The chemical problem at this site is how to bury hydrophobic surface in the middle of a lot of charge. The target, a geranylgeranyl pyrophosphate synthase from Planococcus, presents a glutamate-rich helix and loop beside strands that mix acidic, basic and nonpolar side chains. The binder is a nanobody of 114 residues.

Target sequence: MDYELELPEEFEGMELLQTLISPAKSDTGIMILGENYAEGVERPTVRIYLISIGKDEWNIEGELQAFTFPSFGSAKRFVEDLPSMSAIDLLLLMNGHQATHPSKQIMQ

Starting nanobody: QVQLVESGGGLVQAEGSLRLSCLVSGDILSAYILGWYRQAPGKQREFVARINEFGDTYYADSVRGRFTISKDNSKKTLYLQMGSLQPEDTAVYYCRLWDLGNYWGQGTQVTVSS

All structures and outcomes here are inferred from computer predictions, and none is measured. Numbering runs sequentially along each chain and follows no antibody scheme. Each variant is compared with the template, the best design so far, which at first is the starting nanobody.

## Tyrosine 58 to proline

The binder's Tyr58, in CDR2, rests against Glu12 and Gly13 in a target loop. With proline here, the variant is predicted to be a far weaker binder than the template. No reliable pose emerges, so there are no new contacts to read. Proline removes both the aromatic ring and a backbone NH, so it may cost packing and distort the nanobody locally.

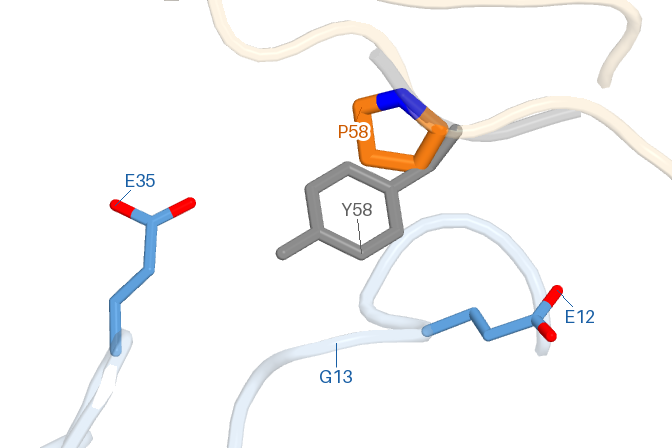
Tyrosine 58 to proline beside target Glu12, Gly13 and Glu35, with the old side chain gray, the new one orange and target residues blue. Here and below, any dashes link polar atoms that lie close in one sampled model; the text follows the consensus of the predictions, so the two can differ.

## Asparagine 52 to aspartate

Asn52 in CDR2 hydrogen bonds to the target's Glu35. Introducing aspartate is a large setback for predicted binding, and the model cannot place the variant with confidence. The shape hardly changes, but a hydrogen bond donor becomes a negative charge facing another carboxylate, which is the likely problem.

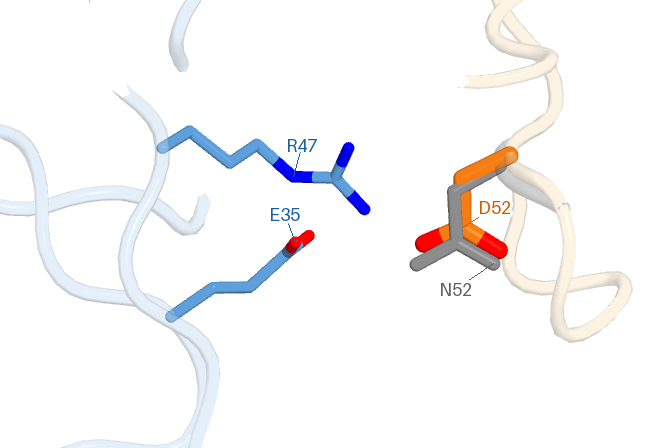
Asparagine 52 to aspartate, with target Glu35 and Arg47.

## Arginine 50 to phenylalanine

Arg50 in CDR2 hydrogen bonds to the backbone of target Glu10 and Glu12 and lies against Phe11. The expected effect of phenylalanine on affinity is strongly detrimental. The complex has no dependable pose. A phenyl ring cannot donate hydrogen bonds to backbone carbonyls, and it probably suits this acidic stretch much less than a cation does.

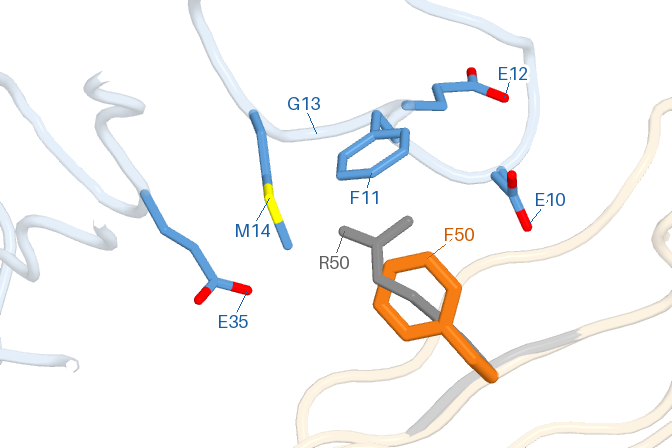
Arginine 50 to phenylalanine, laid onto the template's pose, with target Glu10 through Met14 and Glu35.

## Arginine 50 to tyrosine

This edit replaces the same arginine, which reaches the backbone of target Glu10 and Glu12, with a ring bearing a hydroxyl. The variant is predicted to lose much of its affinity. Again the placement is uncertain. One hydroxyl on a rigid ring is apparently no substitute for a flexible, charged donor.

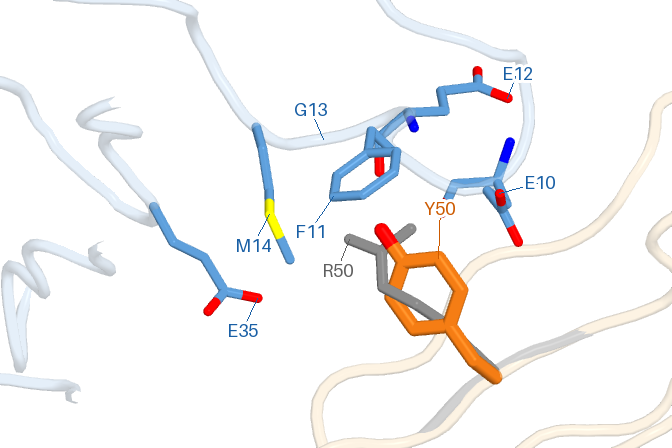
Arginine 50 to tyrosine, superimposed on the template's pose, with target Glu10 through Met14 and Glu35.

## Arginine 96 to lysine

Arg96 in CDR3 forms a salt bridge with the target's Glu10. By the model's reckoning, the lysine variant is about as good a binder as the template. Lys96 only grazes Glu10, and the binder's Arg50 slips off target Phe11, so neither contact seems essential. Keeping a positive charge nearby may be enough. The template retains arginine.

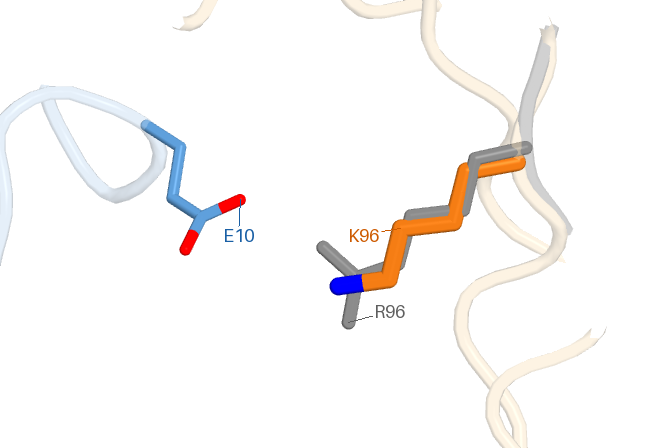
Arginine 96 to lysine, with target Glu10.

## Phenylalanine 54 to glutamate

Phe54 in CDR2 packs against the target's Arg43, Thr68 and Lys104. Predicted affinity following the edit to glutamate turns out far lower, with no credible pose. An acid might look attractive beside two basic residues, but the ring probably works by covering their aliphatic stems. Glutamate would also join the binder's Glu53 and Asp56 in an already acidic loop.

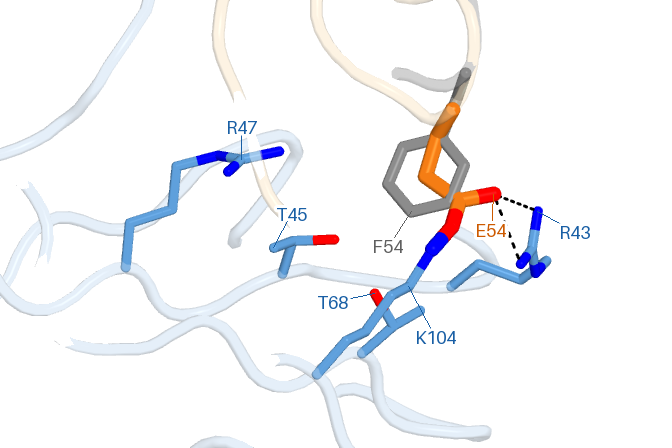
Phenylalanine 54 to glutamate, with target Arg43, Thr45, Arg47, Thr68 and Lys104.

## Tryptophan 98 to phenylalanine

Trp98 in CDR3 sits against target Glu10, Phe11 and Tyr49. With phenylalanine, the variant is modelled as about equally effective. The smaller ring keeps all three partners, and a backbone hydrogen bond to target Glu63 appears. An aromatic face seems sufficient without the full indole, but with no clear gain, tryptophan stays.

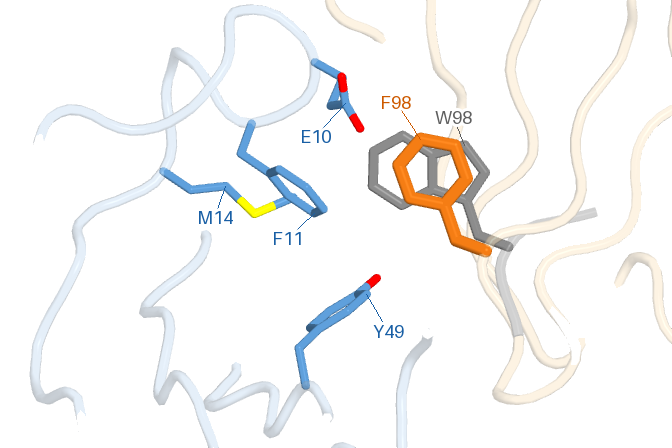
Tryptophan 98 to phenylalanine, with target Glu10, Phe11, Met14 and Tyr49.

## Tyrosine 59 to histidine

Tyr59 in CDR2 only brushes the target's Glu12. Introduced into this binder, histidine is a setback for predicted binding. His59 makes no consistent target contact, while the binder's Arg50 trades Phe11 for Met14 on the target. These contacts do not really explain the loss, and tyrosine may instead help support CDR2.

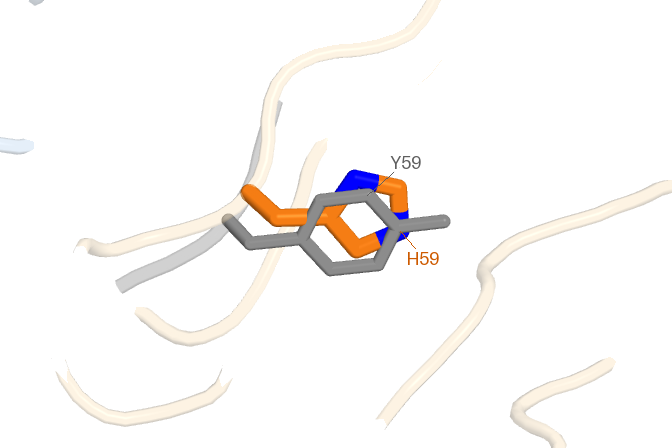
Tyrosine 59 to histidine, with no target residue near enough to draw.

## Aspartate 56 to glutamate

Asp56 in CDR2 makes a salt bridge with target Arg43 while sitting near the like charge of Glu35. Little effect on affinity is expected from glutamate. The longer side chain keeps both relationships and adds a hydrogen bond to target Asn36. The position seems to accommodate either acid, and the template keeps aspartate.

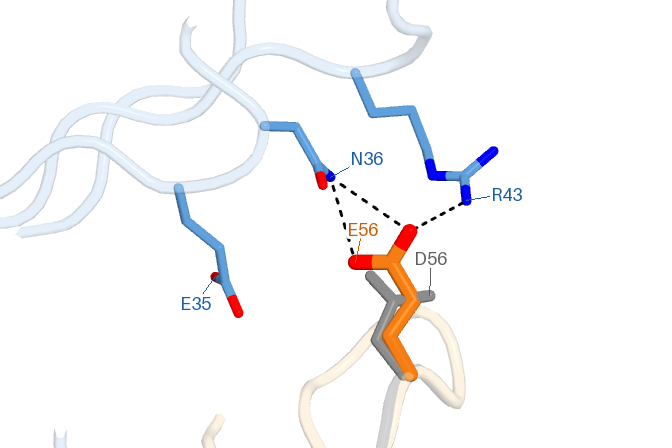
Aspartate 56 to glutamate, with target Glu35, Asn36 and Arg43.

## Isoleucine 33 to methionine

Ile33 in CDR1 leans on the target's Arg47. The methionine variant is predicted to lose affinity. Met33 keeps Arg47 and also reaches target Met14, but the binder's Trp98 loses its packing against target Phe11. A longer side chain may disturb the neighbouring fit more than its extra contact repays.

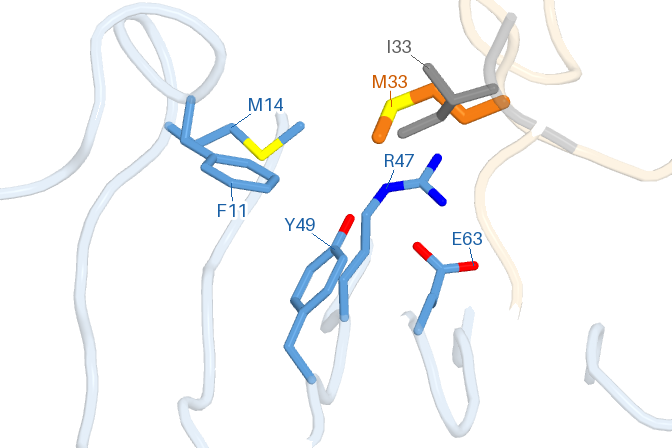
Isoleucine 33 to methionine, with target Phe11, Met14, Arg47, Tyr49 and Glu63.

## Phenylalanine 54 to leucine

Here the ring that covers target Arg43, Thr68 and Lys104 gives way to a smaller hydrophobe. By the model's reckoning, this variant is a weaker binder than the template. Leu54 makes only glancing contact with Arg43, Thr45 and Thr68, and the binder's Asp56 loses its salt bridge to Arg43. Taken with the glutamate result, this suggests that the patch needs a broad, flat side chain as well as a nonpolar one.

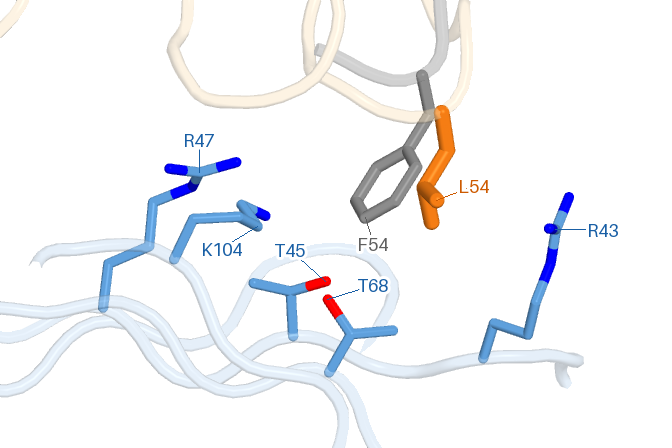
Phenylalanine 54 to leucine, with target Arg43, Thr45, Arg47, Thr68 and Lys104.

## Tyrosine 58 to leucine

Tyr58 lies over target Glu12 and Gly13. Computed affinity following the edit to leucine turns out lower. Leu58 packs against Glu10 and Glu12 but leaves Gly13, and the binder's Arg96 loses its salt bridge. Glycine leaves the backbone exposed, so a flat ring plausibly covers it better than either leucine or proline can.

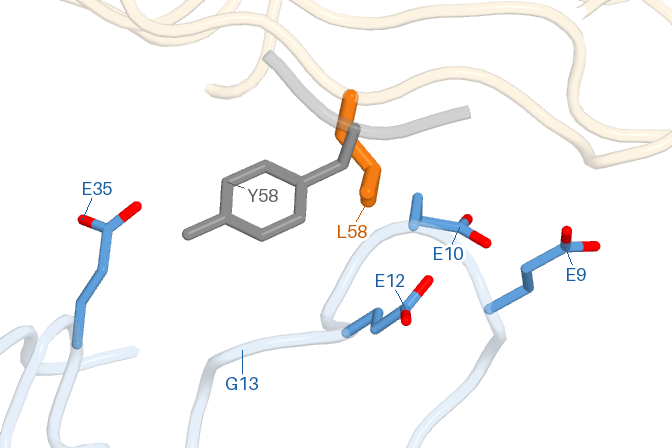
Tyrosine 58 to leucine, with target Glu9, Glu10, Glu12, Gly13 and Glu35.

## Aspartate 99 to isoleucine

Asp99 in CDR3 skims the target strand at Glu61, Gly62 and Glu63. With isoleucine, the variant is predicted to be a stronger binder, and it becomes the template.

Ile99 itself hardly touches Gly62 and Glu63, but its neighbours change. The binder's Trp98 and Leu100 both gain backbone hydrogen bonds to Glu63, and Leu100 exchanges target Leu64 for Glu61. Arg50 also leaves target Phe11. Removing an acid near two glutamates probably relieves repulsion, and a beta-branched residue may favor the extended backbone needed to pair with a strand.

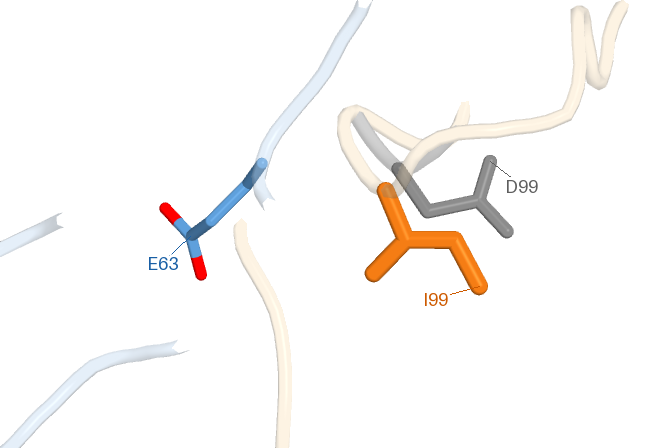
Aspartate 99 to isoleucine, with target Glu63.

## Arginine 50 to lysine

In the new template, Arg50 still hydrogen bonds to the backbone of target Glu10 and Glu12. Introducing lysine is a setback for predicted binding. Lys50 keeps those bonds and packs on Glu10, while the binder's Tyr58 gains a hydrogen bond to target Glu35, so the contacts alone do not account for the drop. The loss is milder than with the aromatics, suggesting that charge helps and that arginine's broad guanidinium group adds something more.

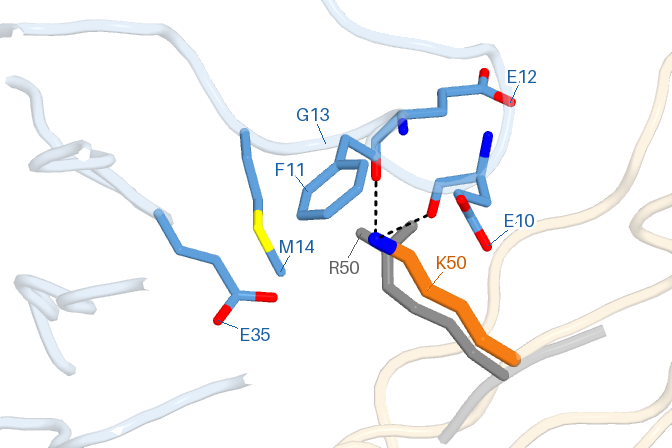
Arginine 50 to lysine, with target Glu10 through Met14 and Glu35.

## Isoleucine 33 to phenylalanine

Ile33 has target Arg47 as its packing partner. The expected effect of phenylalanine on affinity is severely detrimental. Phe33 touches Phe11 and Tyr49 as well as Arg47, but the binder's Leu100 comes off target Gly62, and its Glu53 sits close to the like charge of target Glu63. As with methionine, added bulk seems to crowd the interface even as it makes more contacts.

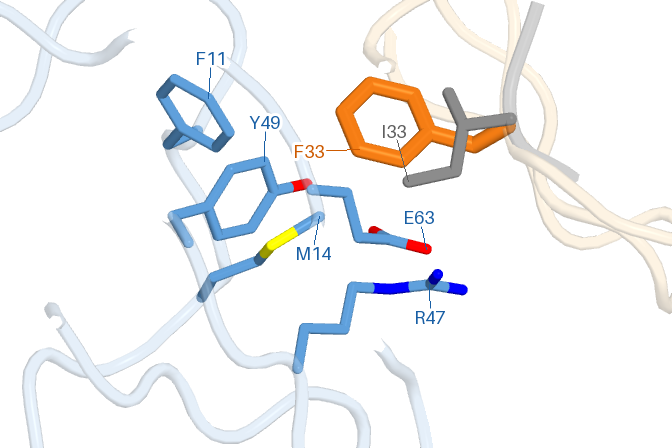
Isoleucine 33 to phenylalanine, with target Phe11, Met14, Arg47, Tyr49 and Glu63.

## Isoleucine 99 to phenylalanine

Ile99 lightly touches the target's Gly62 and Glu63. The phenylalanine variant is expected to lose affinity. Its ring merely brushes Glu63 and Leu64, gaining no firm packing. The contacts say little about why, though the result fits the idea that isoleucine helps partly by shaping the backbone.

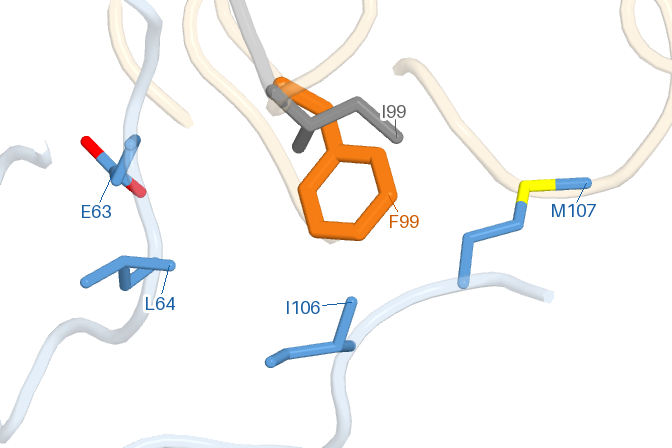
Isoleucine 99 to phenylalanine, with target Glu63, Leu64, Ile106 and Met107.

## Leucine 100 to methionine

Leu100 in CDR3 packs against target Leu50, Glu61 and Gly62, with a backbone hydrogen bond to Glu63. By the model's reckoning, the methionine variant binds more weakly than the template. Met100 keeps that bond, along with Leu50 and Gly62, but swaps Glu61 for Leu64. A longer, more flexible chain may sit less snugly on this shallow surface.

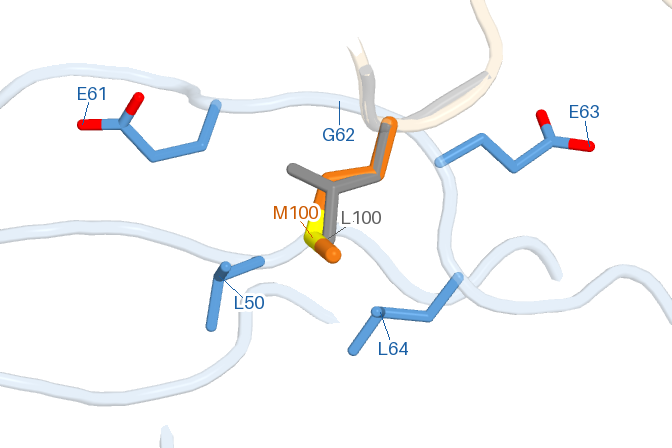
Leucine 100 to methionine, with target Leu50 and Glu61 through Leu64.

## Leucine 100 to proline

This edit replaces the same leucine, with its packing on target Leu50, Glu61 and Gly62 and its backbone bond to Glu63. Predicted affinity following the edit turns out higher, and the variant becomes the template.

Pro100 keeps all three packing partners. Lacking a backbone NH, it gives up the hydrogen bond, though the binder's Trp98 retains its own. The likely benefit is a compact ring that holds CDR3 in a suitable shape, which would also fit the poorer showing of flexible methionine.

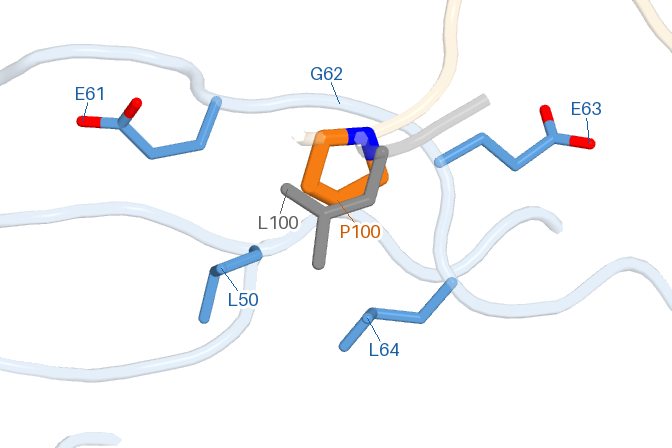
Leucine 100 to proline, with target Leu50 and Glu61 through Leu64.

## Arginine 50 to tyrosine with Ile99 and Pro100

Arg50 continues to hold the backbone of target Glu10 and Glu12 in this template. With tyrosine, the variant is predicted to be a far weaker binder. The pose shifts, and Tyr50 only skims target Glu10, Gly13, Met14 and Glu35. The revised CDR3 apparently cannot compensate for losing the cation and its hydrogen bonds.

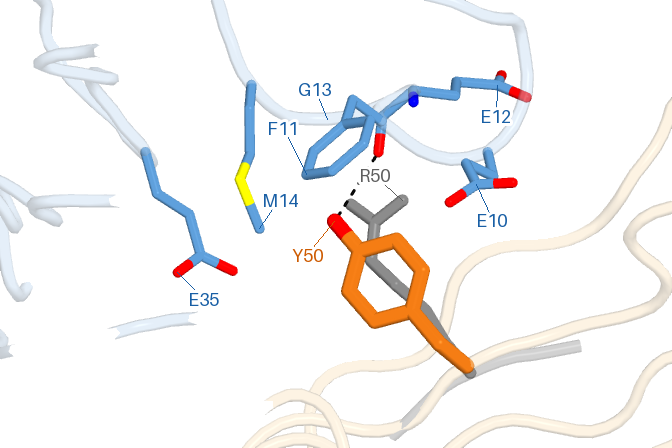
Arginine 50 to tyrosine in the revised template, with target Glu10 through Met14 and Glu35.

## What this target wants

The best design carries two edits, aspartate 99 to isoleucine and leucine 100 to proline. It is predicted to bind better than the starting nanobody, with a confidently modelled interface.

Final sequence: QVQLVESGGGLVQAEGSLRLSCLVSGDILSAYILGWYRQAPGKQREFVARINEFGDTYYADSVRGRFTISKDNSKKTLYLQMGSLQPEDTAVYYCRLWIPGNYWGQGTQVTVSS

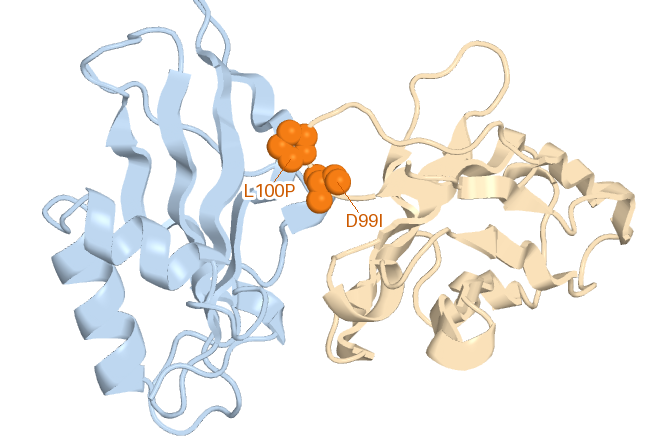
The final complex, with the target pale blue, the binder pale orange and the side chains that differ from the start as orange spheres.

Against the target's acidic face, the predictions favor arginine at binder position 50 for the backbone of Glu10 and Glu12, and the neutral donor Asn52 for Glu35. Either arginine or lysine serves at 96, and either acid at 56 opposite target Arg43. The binder's framework residues Tyr37 and Phe47 also contact Glu10, though neither is varied here.

For packing, they favor flat rings: Phe54 on target Arg43 and Thr68, Tyr58 on Glu12 and Gly13, and tryptophan or phenylalanine at 98 on Phe11 and Tyr49. Tyr59 is worth keeping despite its slight contact. Compact hydrophobes do best at the other positions tested, with Ile33 against target Arg47, and Ile99 and Pro100 along the strand around Gly62.

The predictions argue against acids at binder positions 52, 54 and 99, aromatics at 50, proline or leucine at 58, and longer or bulkier side chains at 33, 99 and 100.